# Fitting a helical minibinder to an IDEAL domain-containing protein

The starting design is a 67-residue minibinder that lays two helices against its target, an IDEAL domain-containing protein.

Target sequence: MIVQVQYMKPFYTKVTGNKLRLVFAYQYFSILKDSEVFHFIPIEGKEIIIDLDTQQIKNQNEVFVFQKNNRFAKLHLYELSFIDSFQEKINEIISNATGKKVVDVPDEVVEIANNLIEEIVAFNKNNLIDKLLDAKDFDGLTKIME

Starting binder: SILEELDEIIPNAISNYRAIKRIIERRIKELGDKHPEAVALLKELLKMQKESSKFIVENAEEEKREQ

The predicted pose of the binder on its target:
Amino acid sequence: MIVQVQYMKPFYTKVTGNKLRLVFAYQYFSILKDSEVFHFIPIEGKEIIIDLDTQQIKNQNEVFVFQKNNRFAKLHLYELSFIDSFQEKINEIISNATGKKVVDVPDEVVEIANNLIEEIVAFNKNNLIDKLLDAKDFDGLTKIME
Amino acid sequence: SILEELDEIIPNAISNYRAIKRIIERRIKELGDKHPEAVALLKELLKMQKESSKFIVENAEEEKREQ
């Protein structure tokens, strides 16, 4: 299995103490997996938490889910961390965050953004379930409901 | 088949973007002047979703040509 990051841009970043949070929204993160493009959906994990002192990812067991039509790929952040293209994107984001003063997102704005992400995910998950039921794709249904 | 999947991806991406756009625009309207920082962030998300949907369509079209 060969995985490369094609496109990766967080919806927003937030610094809290010595931690940098990268928050991803629907589809603004894509990978090439075995010559096929899959796009991020935040149905499980949606954040990467970086310790700014060590520049290491703290939540390495977080699971990110990527979708191509009715199919899914699940990757732990520690699996992504072995990929050179992922490391390059992470280093760019860290460099931007530490090289410039990042405007902090107020907590109330974070709440509004998270509620919106949840609404978009619910809409898309319901549509996906309907498609899988119509296609009688029970393997796909099992994977999305885990 | 792979061609059937690719033929589904393009119209689904367009339809999905339109629905996401409506959700985001409704939330921006509901927030109005009360939350200008949130409105700015949601407008950026809408721009991001438009760019992502374009990327999905372009990749699916390219993959179809390679079949």

The binder's first helix runs from the target loop at N69 to a helical surface bearing target I112, L116, E119 and F123. The second returns past target F11, Y28 and H39. All structures and binding effects here are computed, and only experiments could confirm them.

Each variant is built on the current lead, the best design so far, and compared with it. Residues belong to the binder unless marked as the target's.

## 1. E8→K

Would E8→K be predicted to bind better or worse than the starting design? Far worse. E8, in the first helix, hydrogen-bonds to target N69, whereas the variant has no reliable pose. Lysine cannot accept a hydrogen bond as glutamate does, which may be part of the cause.

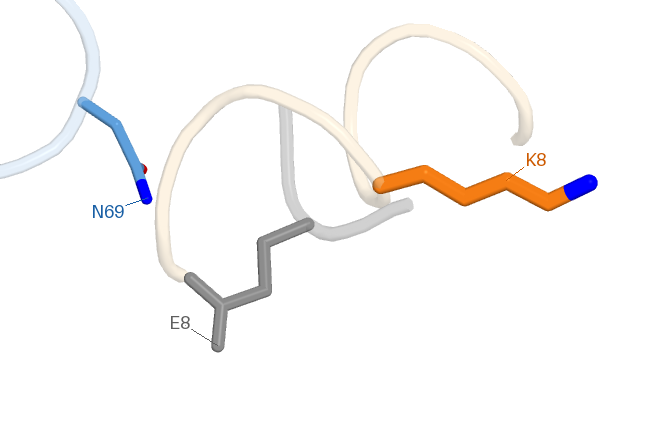
E8→K laid onto the earlier pose, with the old side chain gray, the new one orange and target N69 blue. The close-ups each come from a single predicted structure, whose polar contacts are dashed; some don't hold up in repeat predictions, and the text doesn't count them.

## 2. F55→G

Does F55→G reduce predicted binding? Yes, greatly. F55, in the second helix, rests against target H39. Glycine keeps no lasting contact, and the distant bond from E8 to target N69 also disappears. Glycine's flexibility may weaken the helix, adding to any cost of removing the ring.

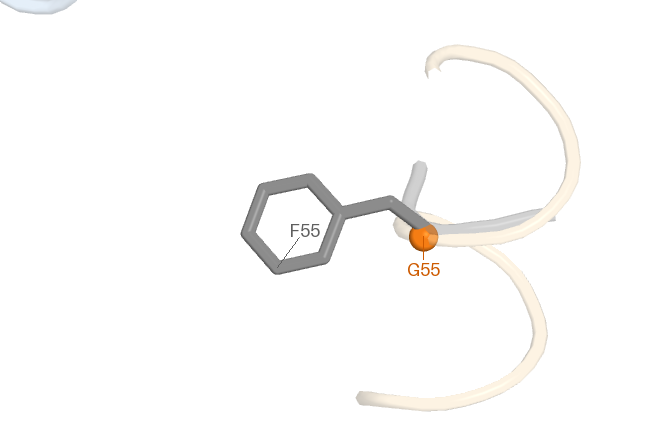
F55→G, with the old binder laid onto the new pose and no target residue near enough to draw.

## 3. L41→I + F55→R

Is L41→I + F55→R expected to bind less or more avidly than the current lead? Less avidly. In the second helix, I41 keeps target F11 and V109 but trades target Y12 for V105, while position 55 moves from target H39 to Y7. Either the altered branching or the new charge could be responsible.

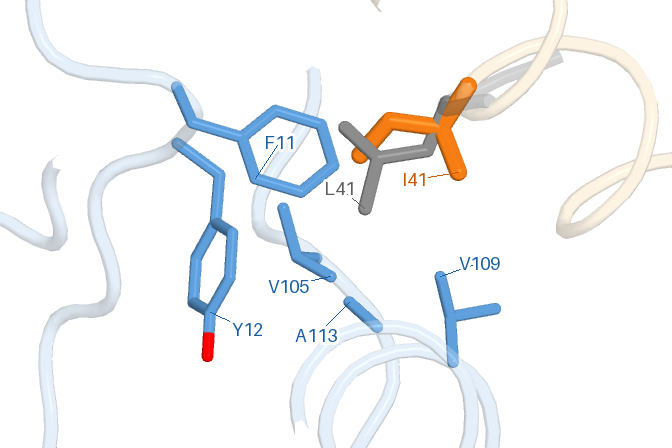
L41→I among target F11, Y12, V105, V109 and A113.

## 4. L31→I

Does L31→I make the binder less effective in the prediction? No, it is about equally effective. L31, late in the first helix, leans on target I112, which isoleucine only grazes. Elsewhere, E44 gains a salt bridge to target K9. With no clear benefit, the substitution is left behind.

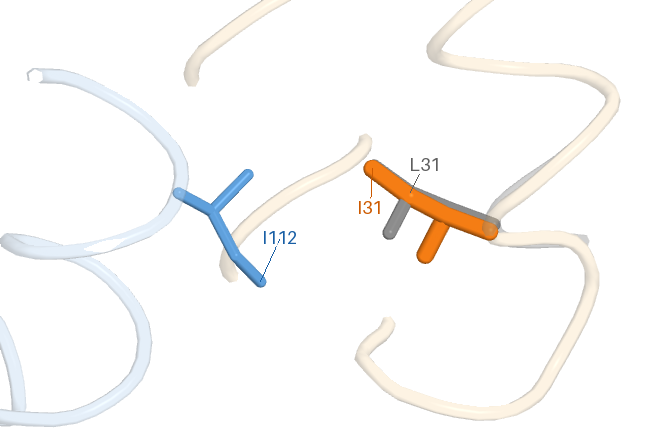
L31→I beside target I112.

## 5. A38→D + L45→E

Relative to the current lead, is A38→D + L45→E modelled as a tighter or a looser binder? Much looser. From the second helix, A38 meets target V109 and I112, and L45 meets target F11 and L116. The variant cannot be placed with confidence. Burying carboxylates against this oily surface is probably costly, though neither substitution is tested alone.

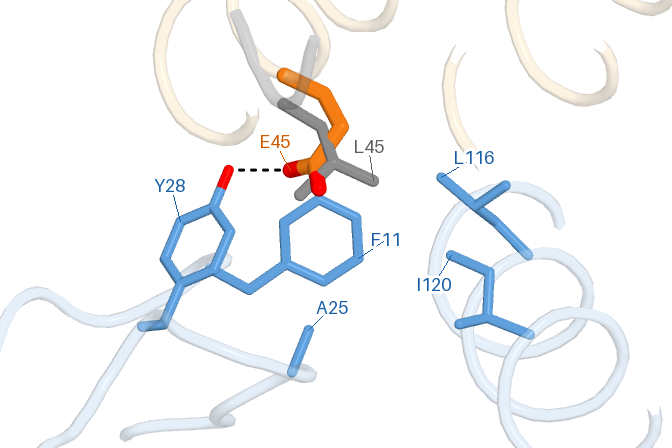
L45→E among target F11, A25, Y28, L116 and I120.

## 6. M48→E

Is it true that M48→E is predicted to bind more poorly? No, binding is comparable. Midway along the second helix, M48 lies against target F11 and Y28. Glutamate keeps the latter contact, hydrogen-bonds to target Y7 and pairs with target K9. Losses elsewhere, including the bond from N16 to target Y26, may offset these gains. The current lead stays.

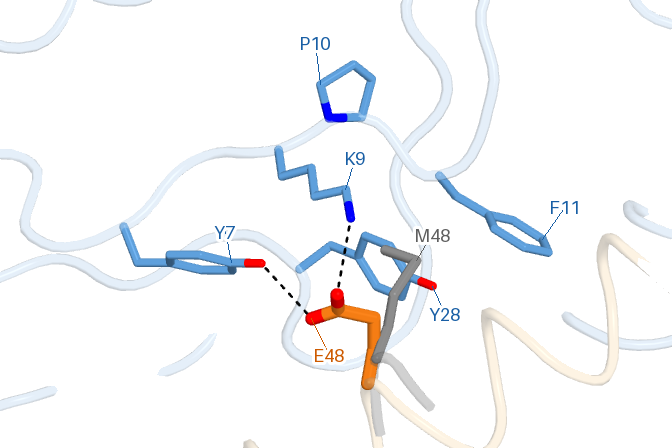
M48→E near target Y7, K9, F11 and Y28.

## 7. E37→L

Would E37→L be expected to bind better or worse than the current lead? Far worse. E37 touches target P106 from the start of the second helix. Leucine might seem a natural partner for proline, yet no dependable pose emerges, and the contacts do not explain why.

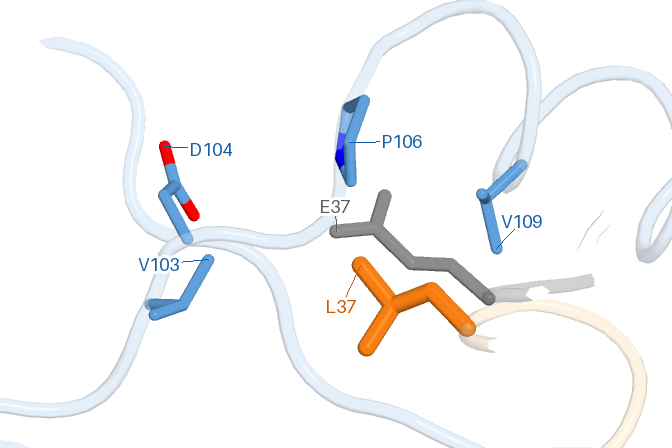
E37→L near target V103, D104, P106 and V109.

## 8. I2→S

Does I2→S reduce computed binding? No, binding holds. At the binder's tip, I2 only brushes target E36 and K68. S2 makes no persistent contact, although neighbouring S1 now hydrogen-bonds to both. This position seems to contribute little, and the substitution is not kept.

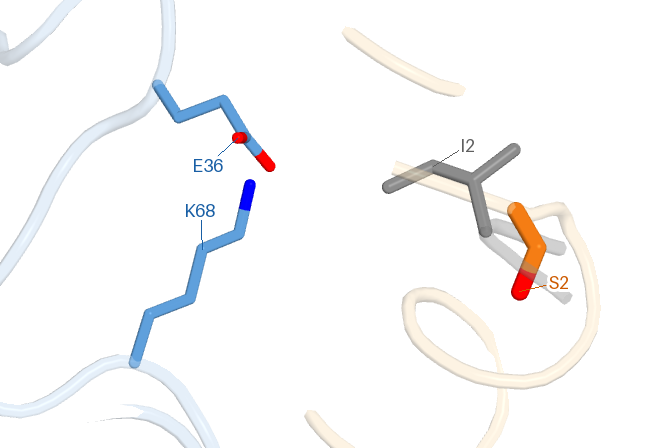
I2→S near target E36 and K68.

## 9. I9→T + A38→S

Should we expect I9→T + A38→S to bind less or more avidly? Much less avidly. I9, in the first helix, sits against target K68 and N69, while A38 fits beside target V109 and I112. The variant's placement is uncertain. Both substitutions put hydroxyls into packing sites, where they may lack partners, but their effects cannot be separated.

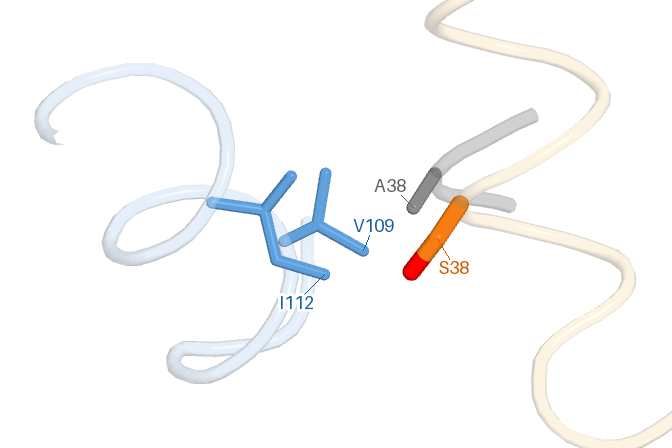
A38→S beside target V109 and I112.

## 10. L31→F

Does L31→F render the modelled binding less effective? Yes, by a wide margin. Leucine contacts target I112, but with phenylalanine no convincing pose is found. Since isoleucine is tolerated, the rigid ring may be too bulky for this spot.

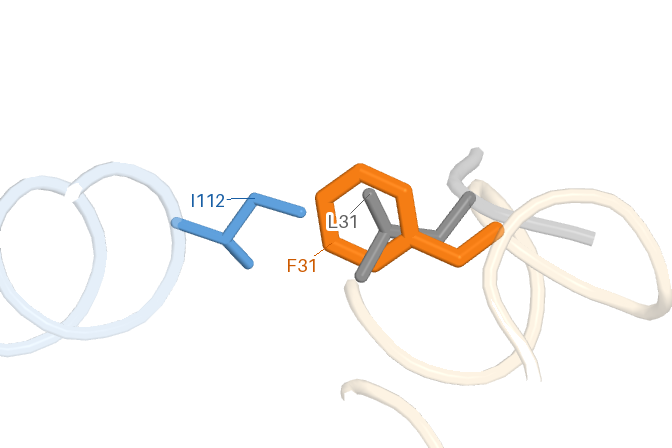
L31→F beside target I112.

## 11. R26→L

Is R26→L a tighter or a looser binder in the prediction? Far looser. R26, in the first helix, forms a salt bridge with target E119. Leucine cannot supply that charge, which plausibly explains why the variant has no well-defined pose.

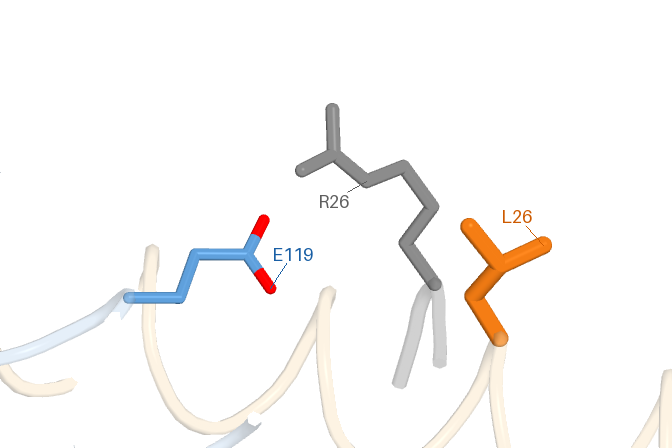
R26→L opposite target E119.

## 12. L42→F

Is it true that L42→F has poorer predicted binding? No, it is stronger. In the second helix, L42 reaches only target L116, whereas phenylalanine also reaches target F11, I112 and A113. The ring appears to fill a hydrophobic hollow between the target's strand and helix. E44 also gains a salt bridge to target K9. This variant becomes the current lead.

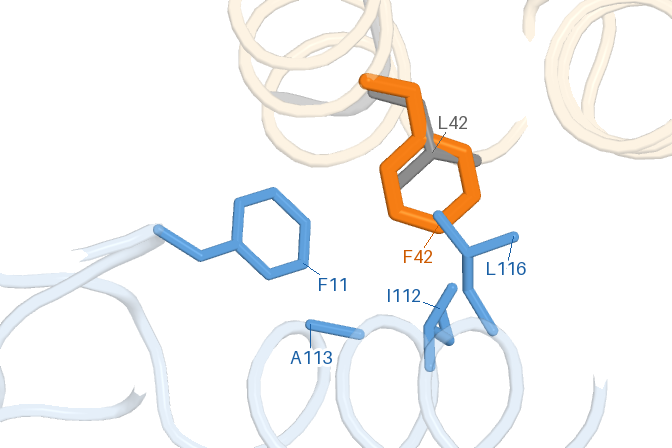
L42→F among target F11, I112, A113 and L116.

## 13. S52→N

Would S52→N be predicted to bind better or worse than the current lead? Worse. S52, in the second helix, hydrogen-bonds to target Q27, and asparagine adds a bond to that residue's backbone. Farther away, however, E5 loses its salt bridge to target R71. The longer side chain may improve the local fit while disturbing a distant one.

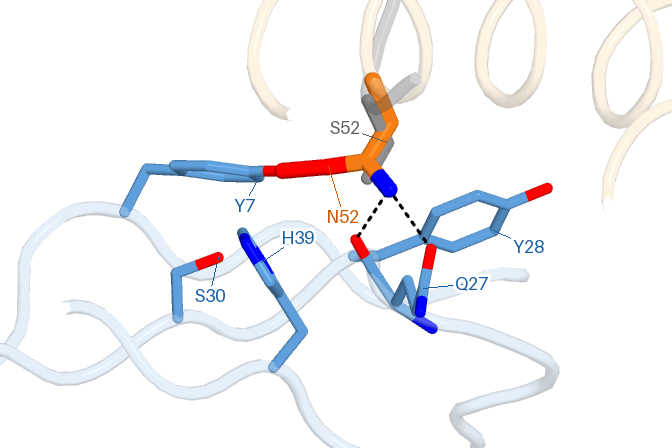
S52→N near target Y7, Q27, Y28 and H39.

## 14. M48→F + F55→E

Does M48→F + F55→E reduce predicted binding? No, it increases it. In the current lead, M48 touches target K9 and Y28. F48 lies against target Y7, Q27 and Y28, whose tyrosines should suit an aromatic ring. E55 gives up the contacts F55 has here with target Y7, V37 and H39, so that ring is dispensable in this setting. Neither substitution can be credited alone, and both are carried forward.

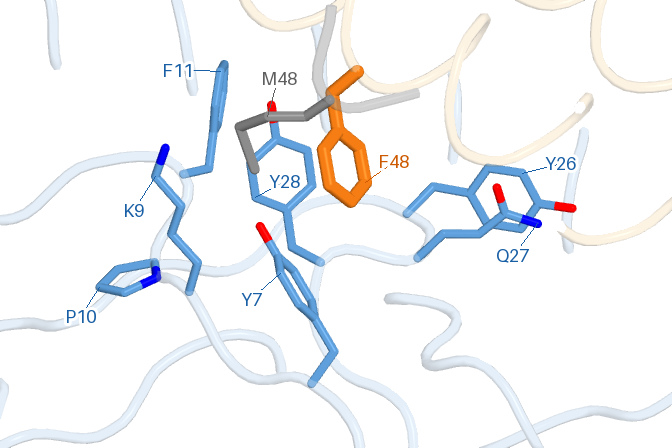
M48→F among target Y7, K9, F11, Q27 and Y28.

## 15. H35→W

Is H35→W computed to bind less or more avidly? Far less avidly. H35, in the loop between the helices, rests on target I112. Tryptophan meets target P106, E108 and V109 instead, and E5 loses its hold on target N69 and R71. Extra bulk at the turn may nudge the whole binder.

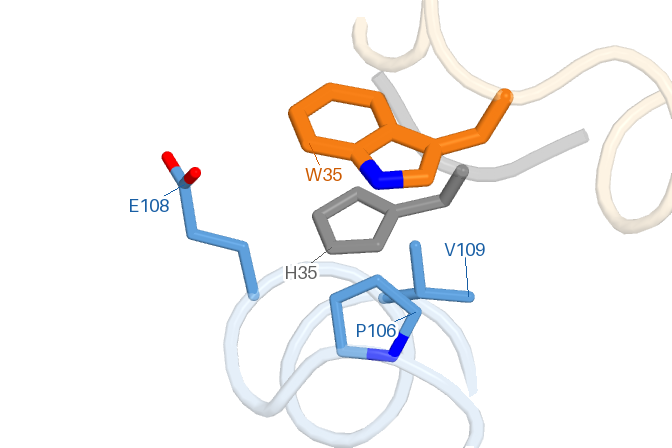
H35→W near target P106, E108 and V109, with the old binder laid onto the new pose.

## 16. L45→M

Does L45→M make the binder less effective in the prediction? No, more effective. Methionine keeps leucine's contacts with target F11, Y28 and L116 and extends to target I120. Its longer, flexible chain probably follows this nonpolar surface more closely. F42 also regains target F11, a contact lost in variant 14, and R27 settles against target N115 and E119. The substitution joins the current lead.

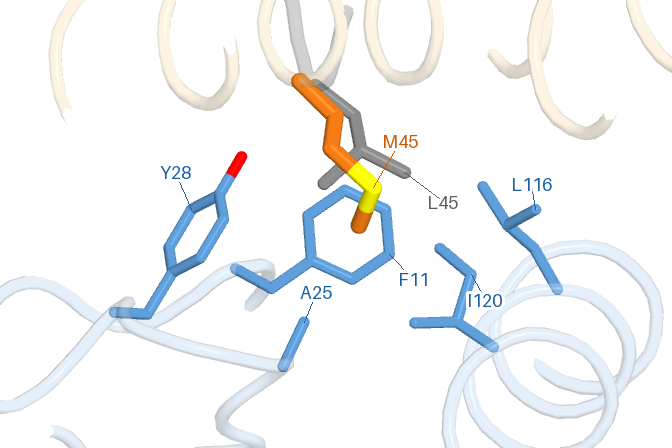
L45→M among target F11, A25, Y28, L116 and I120.

## 17. E5→L + F48→D

Relative to the current lead, is E5→L + F48→D modelled as tighter or looser? Much looser, and the pose shifts. Early in the first helix, position 5 gives up its salt bridge to target R71 and meets target G140, K143 and I144. D48 pairs with target K9 and bonds to target Y28, but lacks the ring's contacts with target Y7 and Q27. Either substitution could drive the rearrangement.

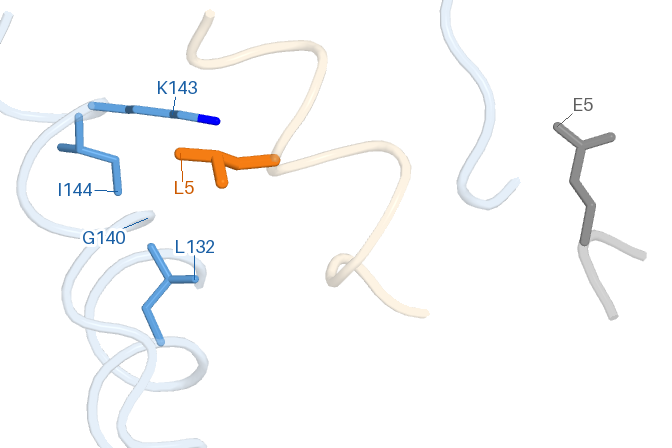
E5→L near target L132, G140, K143 and I144, with the old binder laid onto the new pose.

## 18. N12→D + F48→E

Is it true that N12→D + F48→E is expected to bind more poorly? Yes, far more poorly. In the first helix, position 12 exchanges a hydrogen bond to target N69 for a salt bridge to target K131. E48 replaces aromatic packing with polar links to target Y7 and K9, while E5 loses target R71. The new charge pairs apparently cannot repay these losses, and the cause may lie at either position.

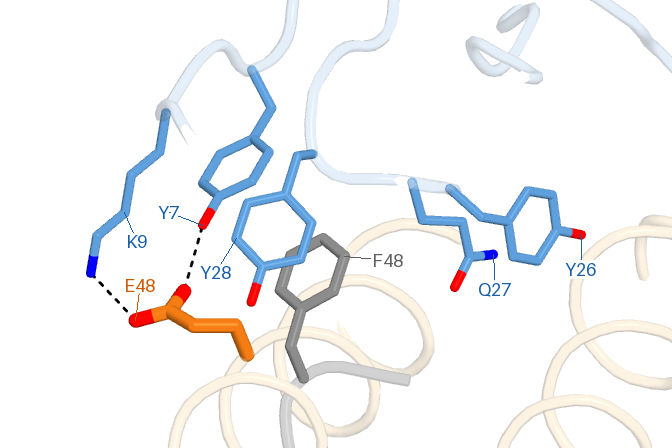
F48→E near target Y7, K9, Y26, Q27 and Y28.

## 19. L31→M

Would L31→M be predicted to bind better or worse than the current lead? Neither; about the same. Methionine only skims target I112, where leucine makes fuller contact, but A38 now touches that residue and may compensate. Leucine is retained.

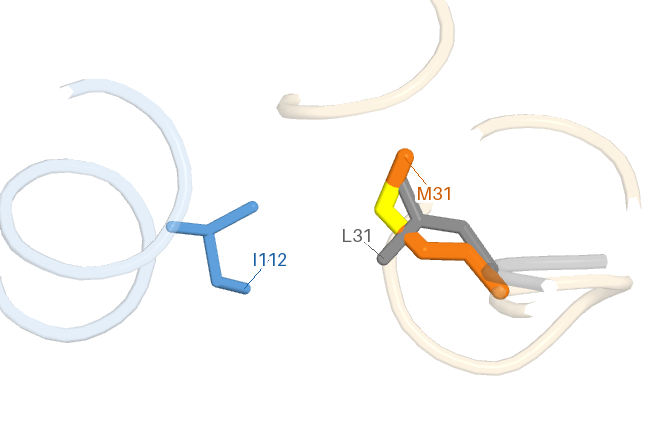
L31→M beside target I112.

## The resulting design

The best design overall is variant 16, carrying L42→F + L45→M + M48→F + F55→E. It is predicted to bind far better than the start, with a confidently modelled interface.

Final binder: SILEELDEIIPNAISNYRAIKRIIERRIKELGDKHPEAVALFKEMLKFQKESSKEIVENAEEEKREQ

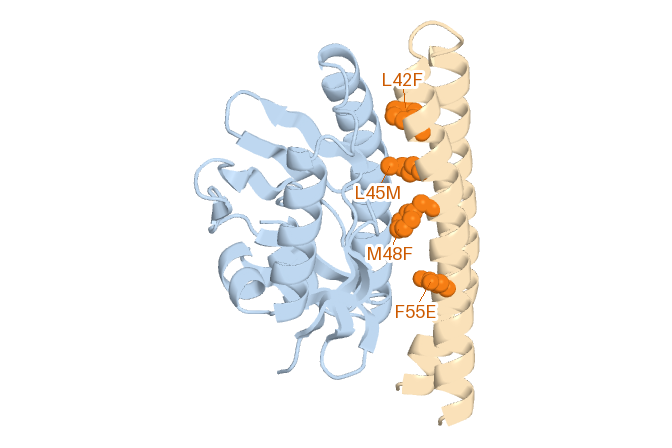
The final complex, with the target pale blue, the binder pale orange and side chains that differ from the start as orange spheres.

## What this target wants from a binder

The predictions favor large nonpolar side chains along the second helix: phenylalanine at 42 against target F11, I112, A113 and L116, and methionine at 45 reaching target I120. They also favor phenylalanine at 48 beside target Y7 and Y28, although that gain is seen only together with E55.

Near the turn, they favor modest size. Position 31 accepts leucine, isoleucine or methionine, while phenylalanine there and tryptophan at 35 fare badly. Alanine seems safest at 38, judging only from paired substitutions.

Around this core, they favor keeping the polar residues: R26 for target E119, E8 for target N69, E37 beside target P106, a small serine at 52 for target Q27 and, less certainly, E5 and N12 for target R71 and N69. They argue against glycine at 55, acids facing the hydrophobic patch, and new polar contacts that come at the expense of the fit elsewhere.